# A nanobody against a bacterial carboxypeptidase regulatory-like domain

How does a binder grip a surface where acidic side chains lie beside small hydrophobic ones? Carboxylates are costly to take out of water without a polar partner, while nonpolar groups favor a close-fitting cover. This site, formed by strands and loops of a bacterial carboxypeptidase regulatory-like domain-containing protein, poses both problems at once.

Target sequence: MLVMLVAVPVLSRAESPERAPPGVFIGTVIGVKSGEPVPDVAVIATSPSFSGERGAVTDEQGRYRLPMLPAGTYTLRFEHPDFNTYSRSDILLRANRTVRVKVELLELPPPPPPPDPAIVKQTRK

Starting nanobody (VHH): QLQLVESGGGLVQAGGSMRLSCAASGSISLFTLGWHRQAPGKQRELVAAISDGSTEYDDSVKGRFTISRDNTKNTVYLQMNSLKVEDTAVYYCARSLIGNPGLPYWGQGTQVTVSS

Predicted starting complex, target first:
């Protein structure tokens, strides 16, 4: 005995009123001198259109994604201890848009080695 | 370039208290902040760390030191109570990625000297 169910798709009435879909930044980071992807870059997004900050980190292929961003004008800042900090301002992000920002970071020279702890102790005397 | 500036160090008697501050020139809210110290003749060691809702302490300072932060001021603090002579060290502030301690930005350090 089979009861034939008419499968009518029912739109859920529990859905919130529709909002404009959020924006997304994606991109890659490479080193200027090496030409290689840079992992572990902090990508920090700010905008006058909201308070606080949003962040992402580049993967082993230097890729990053900043999803779920309100529409607005953005500054993206790229930070890594081995590279110069870079910022790009005045990036317009509209609702339901994905903006790709590829970045090249300039390598810093390696820091000098730290003093031997025994040498530091001696110079304090 | 991100700058971390420690302050609040100095000379204090054993059993006393001191509060260190670390002011960052950029965001701290998305990162792990830590205090490290280097005593004379010793390697730099982690003292305390704070990240998204959690703290971690070295066993030698548990119950005596408290790490905290103020994201609106981009500042992290170390409250040090019941200080001992063995707490004498240069204290460094560090900022690193959550879950990846391997690429911190370092401050210049502040000297803490505990006299008996």
């Amino acid at each position: 005995m089979l009861v034939m169910l008419v499968a009518v798709p029912v739109l859920s009435r529990a859905e919130s009123p529709e909002r404009a879909p959020p924006g997304v930044f994606i991109g890659t980071v490479i080193g200027v001198k090496s030409g290689e992807p840079v992992p572990d870059v902090a990508v920090i997004a700010t905008s006058p259109s909201f308070s606080g900050e949003r962040g992402a980190v580049t993967d082993e292929q230097g890729r990053y994604r900043l999803p779920m961003l309100p529409a607005g004008t953005y500054t993206l800042r790229f930070e890594h201890p081995d590279f110069n900090t870079y910022s790009r301002s005045d990036i317009l992000l509209r609702a339901n848009r994905t903006v790709r920002v590829k970045v090249e970071l300039l390598e810093l020279p390696p820091p000098p080695p730290p003093p031997d702890p025994a040498i530091v102790k001696q110079t304090r005397k | 370039q991100l700058q971390l500036v420690e302050s609040g160090g100095g000379l204090v008697q054993a059993g006393g208290s001191m509060r260190l501050s670390c002011a960052a020139s950029g965001s701290i809210s998305l990162f792990t902040l830590g205090w490290h110290r280097q005593a004379p003749g010793k390697q730099r060691e982690l003292v305390a760390a704070i990240s998204d809702g959690s703290t971690e302490y070295d066993d030698s300072v548990k119950g005596r030191f408290t790490i905290s932060r103020d994201n609106t001021k981009n500042t992290v603090y170390l409250q040090m109570n019941s200080l001992k002579v063995e707490d004498t060290a240069v204290y460094y502030c560090a900022r690193s990625l959550i879950g990846n301690p391997g690429l911190p930005y370092w401050g210049q350090g502040t000297q803490v000297t505990v006299s008996s």

All structures and outcomes here come from computation, and none is measured in an experiment. Residues are numbered sequentially along each chain, not by an antibody scheme. Every mutation is in the binder, and each trial is compared with the baseline, the best design so far.

## 1. L30→I

What happens when L30 in CDR1 becomes its isomer, isoleucine?

The variant ranks worse, so the starting design remains the baseline. L30 rests against target E53 and R54, whereas the variant cannot be placed reliably. Isoleucine branches closer to the backbone, which may alter the fit, but no new contacts are available to confirm this.

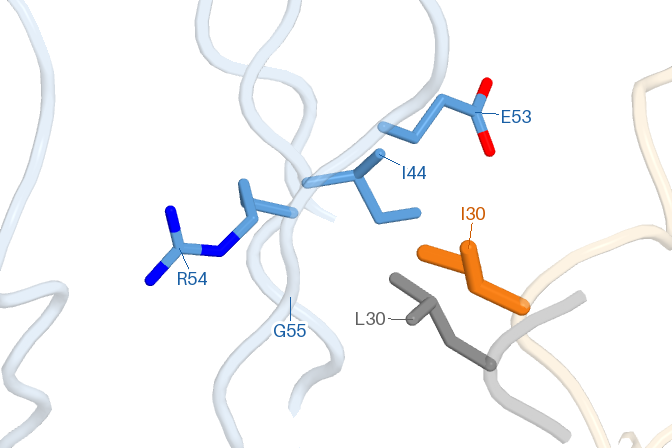
L30→I near target I44, E53, R54 and G55, with the old side chain gray, the new one orange and target residues blue. These views use one predicted model apiece and draw its polar contacts as dashes; a bond that most other predictions lack is treated as absent in the text.

## 2. L97→Y/Y105→K

How does CDR3 respond to tyrosine at 97 and lysine at 105?

Predicted affinity falls sharply, and neither mutation is kept. In the baseline, L97 lies against target D40 and V57, while Y105 contacts target H80 and P81 and hydrogen-bonds to the H80 backbone. The variant has no dependable binding arrangement. Added bulk at 97, the lost ring at 105, or both could be responsible.

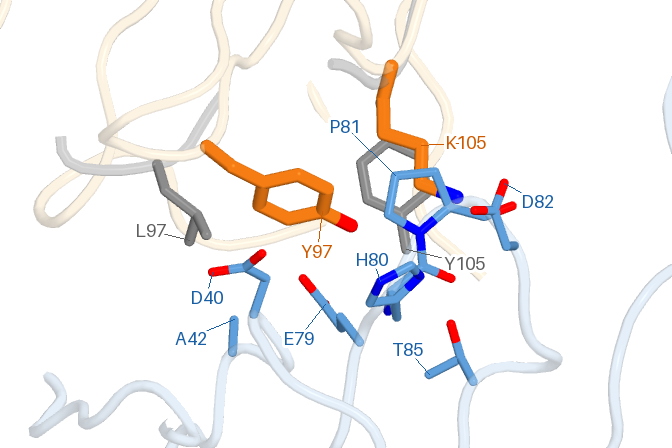
L97→Y/Y105→K laid onto the earlier design's pose, near target D40, A42, E79, H80 and P81.

## 3. L30→I/P104→A

What if isoleucine at 30 comes with alanine at 104 in CDR3?

The pair is computed to be favorable and becomes the baseline. I30 meets target I44 in place of E53 and R54, giving it a hydrophobic partner. Position 104 only grazes target P81, before and after. Binder Q1, in the framework, trades a hydrogen bond to the backbone of target T85 for one to that of F83.

Since L30→I alone ranks worse, P104→A makes the difference in this background, perhaps by freeing the CDR3 backbone from proline's constraint.

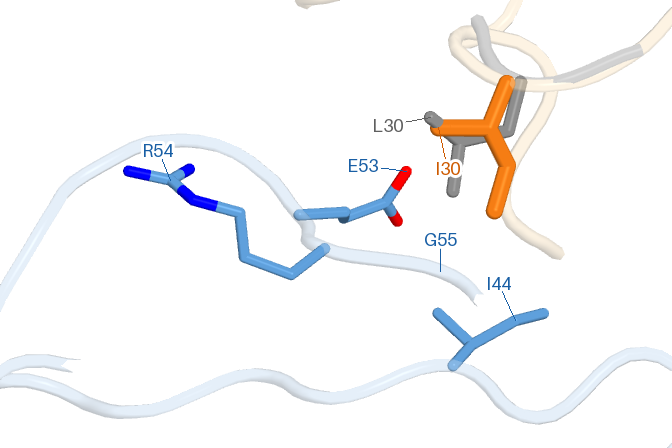
L30→I beside target I44, E53, R54 and G55.

## 4. L103→Y

What does tyrosine do in place of L103 in CDR3?

It is predicted to be severely damaging, and leucine stays. L103 nestles against target D40, H80 and P81, but the tyrosine variant yields no trustworthy complex. A long, rigid ring may not fit where the smaller aliphatic group does.

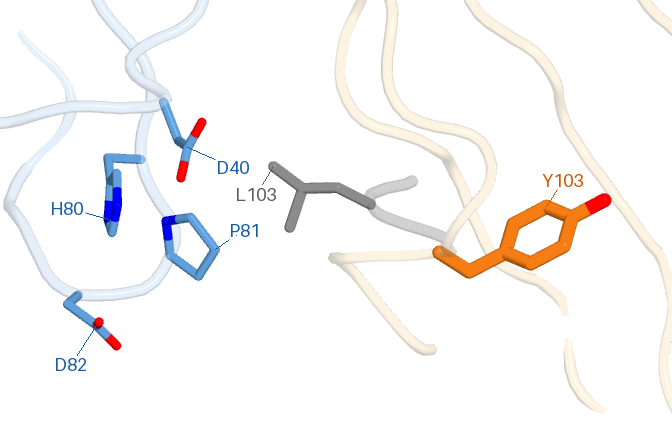
L103→Y beside target D40, H80, P81 and D82.

## 5. L103→F

How does phenylalanine fare at the same position?

It also ranks far worse and is discarded. Leucine's contacts with target D40, H80 and P81 again give way to an uncertain placement. Phenylalanine lacks tyrosine's hydroxyl, so the two results together suggest that the ring's size or shape is the obstacle.

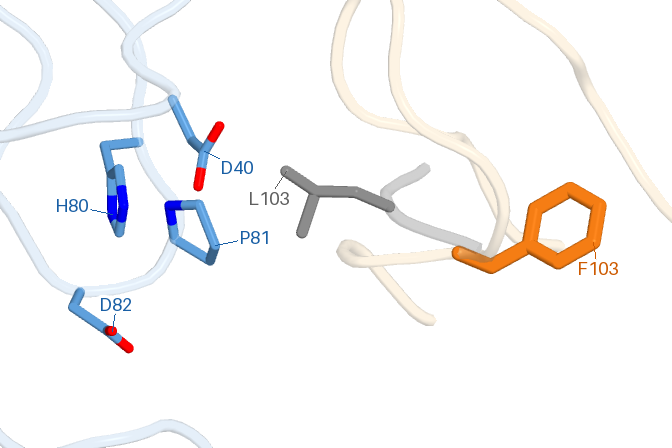
L103→F beside target D40, H80, P81 and D82.

## 6. I28→L/R95→L

What follows from placing leucine at both 28 in CDR1 and 95 in CDR3?

The design is predicted to bind much more weakly, and the baseline stands. I28 has no lasting contact with the target, but R95 forms a salt bridge with target E79. Leucine cannot offer that charge pairing, which makes R95→L the likelier cause. However, the variant's orientation is unresolved, and neither mutation is tested alone.

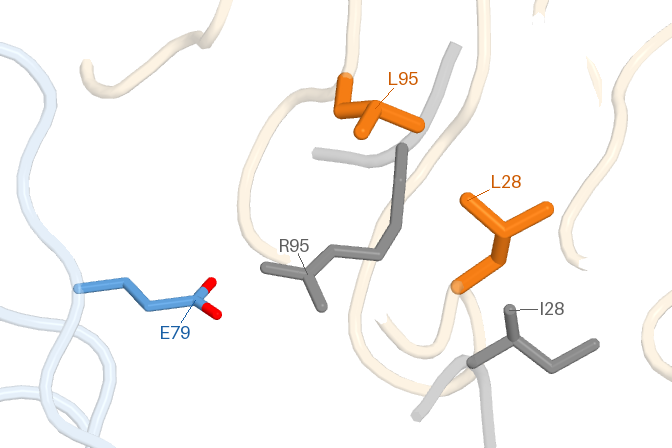
I28→L/R95→L shown with target E79.

## 7. L103→I

What is the effect of isoleucine at 103?

Predicted affinity rises, and I103 joins the baseline. It touches the same target residues as leucine, D40, H80 and P81, so the contacts alone do not explain the gain. Set beside the aromatic variants, the result suggests that this spot suits an aliphatic group of leucine's size, with isoleucine's branching fitting more closely.

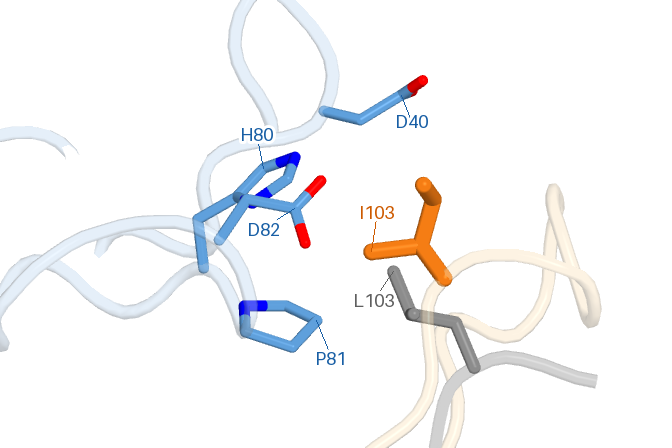
L103→I beside target D40, H80, P81 and D82.

## 8. G53→E/I103→A

How does the design fare with glutamate at 53 in CDR2 and alanine at 103?

It ranks worse, and both mutations are dropped. Binder position 53 makes no consistent target contact as either residue. A103 still reaches target D40 but loses H80 and P81, while binder I30 gains a contact with target E53. The shorter side chain at 103 plausibly leaves the target loop uncovered, though adding negative charge against an acidic site could also contribute.

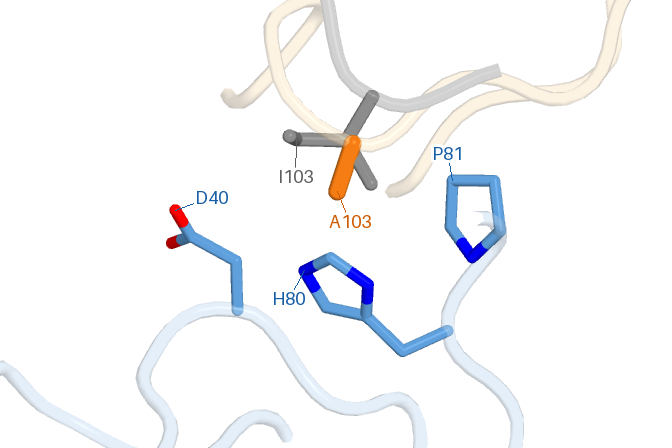
I103→A beside target D40, H80 and P81.

## 9. R95→V/L97→R

What if CDR3 takes valine at 95 and arginine at 97?

The combination is computed to be strongly unfavorable and is not kept. It removes the arginine that pairs with target E79 and the leucine that covers target D40 and V57, and no reliable complex emerges. An arginine two positions along apparently cannot make up for these losses, even at an acidic site.

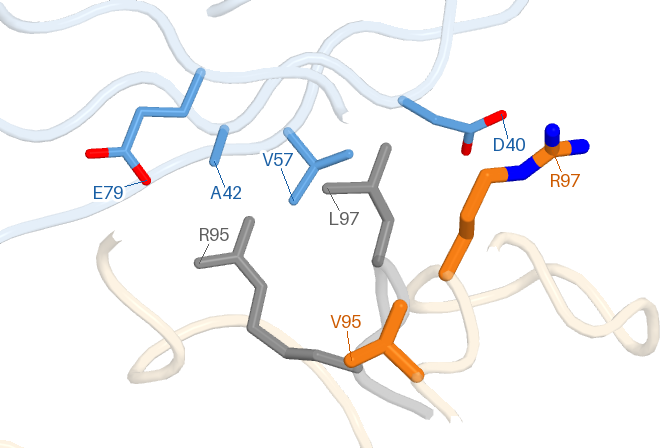
R95→V/L97→R near target D40, A42, V57 and E79.

## 10. S29→H/Y105→F

What comes of histidine at 29 in CDR1 together with phenylalanine at 105?

Predicted affinity falls steeply, leaving the baseline unchanged. There, S29 hydrogen-bonds to target E53, and Y105 lies against target E79, H80 and P81 while bonding to the H80 backbone. Each mutation removes a hydroxyl, so lost hydrogen bonding is a reasonable guess. The variant's placement is too uncertain to show which loss matters.

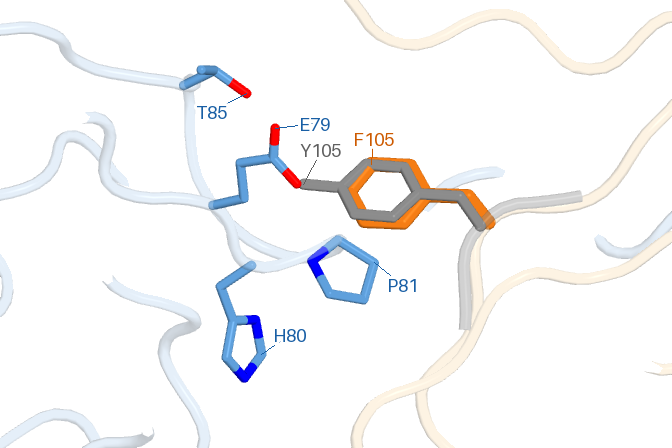
Y105→F beside target E79, H80, P81 and T85.

## 11. N100→D/Y105→D

How do aspartates at 100 and 105 in CDR3 affect the design?

They are predicted to be highly damaging, and neither is retained. N100 hydrogen-bonds to target D40, and aspartate lacks its amide donor. At 105, a short carboxylate replaces the ring next to target E79. Charge repulsion is plausible at both positions, although the variant gives no dependable structure in which to check it.

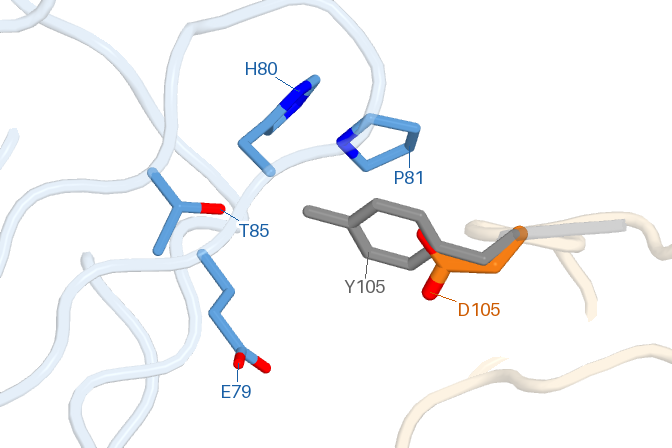
Y105→D laid onto the earlier design's pose, near target E79, H80, P81 and T85.

## 12. L97→T

What happens when L97 alone becomes threonine?

The variant is predicted to bind far more weakly, so L97 stays. Threonine is shorter and more polar, and probably cannot reproduce leucine's packing against target D40 and V57. No clear binding mode is found. As a single mutation, this shows that the prediction is sensitive to position 97 itself.

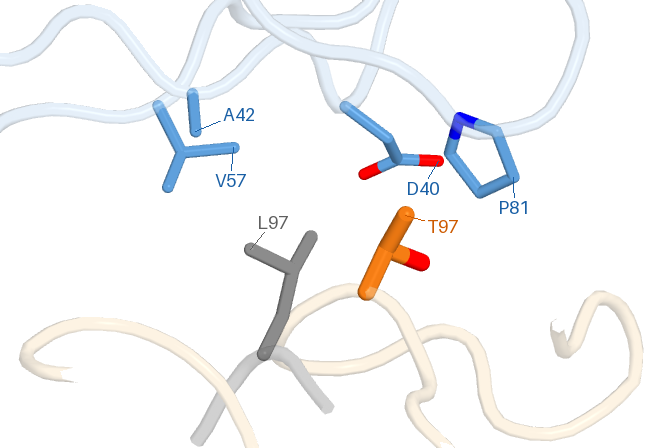
L97→T near target D40, A42, V57 and P81.

## 13. F31→Y

What does adding a hydroxyl to F31 in CDR1 do?

The design ranks far worse, and phenylalanine remains. F31 sits on target A42 and I44, whose side chains cannot form hydrogen bonds. Tyrosine might crowd this patch or bury its hydroxyl without a partner. Both ideas are inferences, since the variant cannot be positioned with confidence.

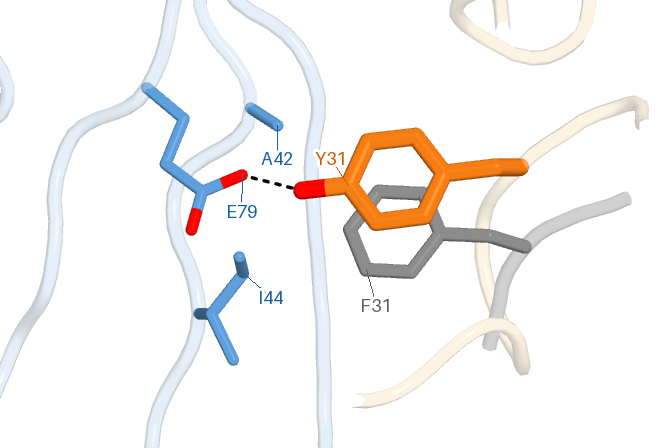
F31→Y beside target A42, I44 and E79.

## 14. L97→M/Y105→R

How do methionine at 97 and arginine at 105 compare with the baseline?

Predicted affinity falls a long way, and the pair is set aside. Flexible chains replace the branched leucine at target D40 and V57 and the flat ring at target E79, H80 and P81. The resulting complex is ill-defined. Arginine could in principle attract that glutamate, but any such benefit seems outweighed by the changes in shape.

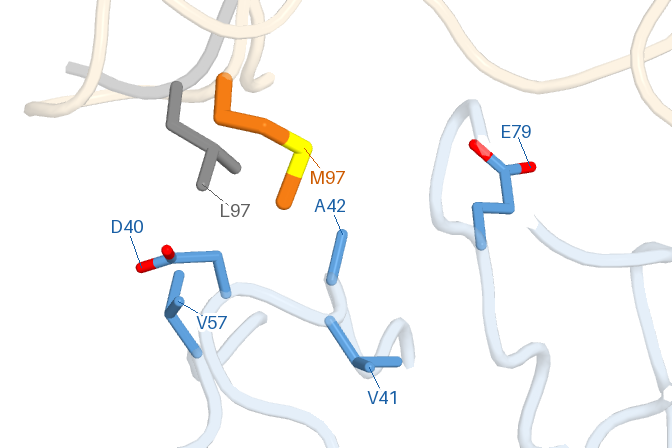
L97→M near target D40, V41, A42, V57 and E79.

## 15. S27→F/Y105→N

What results from phenylalanine at 27 in CDR1 and asparagine at 105?

The pair is computed to be very unfavorable, so the baseline holds. Phenylalanine's side chain cannot supply a hydrogen bond like that from S27 to target E53, and asparagine offers much less surface to target H80 and P81 than Y105 does. The variant has no settled orientation. Every trial that replaces Y105 ranks far worse, but each includes a second mutation, so the evidence is suggestive only.

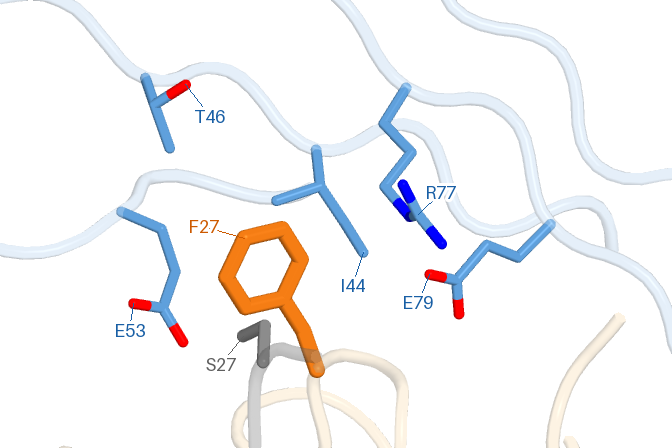
S27→F near target I44, T46, E53, R77 and E79.

## 16. N100→G/A104→P

What if N100 becomes glycine while position 104 returns to proline?

This design ranks far worse and is not carried forward. G100 loses the hydrogen bond to target D40, and P104, like alanine, only brushes target P81. Binder I103 loses contact with target H80, while binder I30 gains one with target E53. Both the missing bond and a reshaped CDR3 may contribute, the latter in keeping with trial 3.

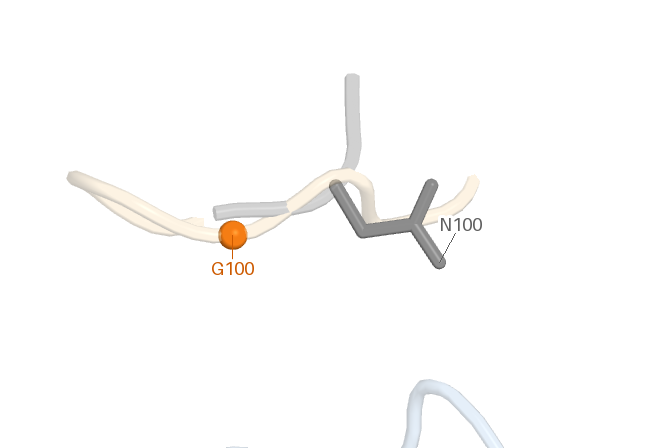
N100→G with the old binder laid onto the new pose and no target residue close enough to draw.

## 17. S27→P/T32→V

How does CDR1 respond to proline at 27 and valine at 32?

The design is predicted to bind more tightly and becomes the baseline. P27 exchanges serine's hydrogen bond to target E53 for packing against target I44 and E53, while binder S29 still bonds to that glutamate. Position 32 has no persistent target contact before or after. Proline's compact ring may add nonpolar cover and stiffen the loop, but an indirect contribution from V32 cannot be excluded.

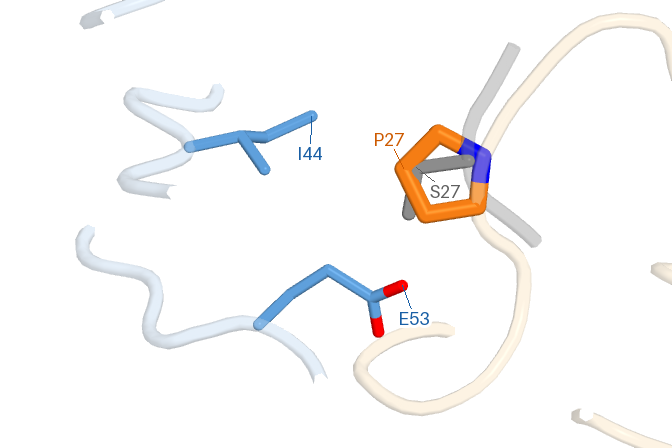
S27→P beside target I44 and E53.

## What does this target want from a binder?

The best design overall is that of trial 17. It carries S27→P/L30→I/T32→V/L103→I/P104→A, ranks far better than the start and has a confidently predicted interface.

Final sequence: QLQLVESGGGLVQAGGSMRLSCAASGPISIFVLGWHRQAPGKQRELVAAISDGSTEYDDSVKGRFTISRDNTKNTVYLQMNSLKVEDTAVYYCARSLIGNPGIAYWGQGTQVTVSS

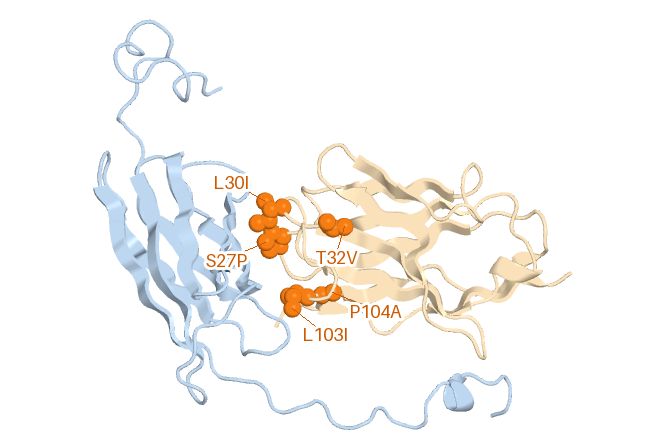
The final complex, with the target pale blue, the binder pale orange and side chains that differ from the start as orange spheres.

The predictions favor closely fitted nonpolar side chains. In CDR1, P27, I30 and F31 gather around target I44, with F31 also covering target A42. In CDR3, they favor leucine at 97 against target D40 and V57, and isoleucine at 103 against target D40, H80 and P81. Alanine is preferred to proline at 104, at least alongside I30.

The favored designs also keep polar partners for the target's acids: binder R95 for E79, binder N100 for D40 and binder S29 for E53. Binder Y105 adds both a ring and a hydrogen bond at target H80. Support for these four positions comes from their contacts and from paired mutations, so their individual weights remain uncertain.

The single mutations argue against aromatic rings at 103, threonine at 97 and a hydroxyl on the ring at 31. More tentatively, the predictions disfavor removing R95 or Y105, shrinking position 103 and placing new carboxylates beside the target's own.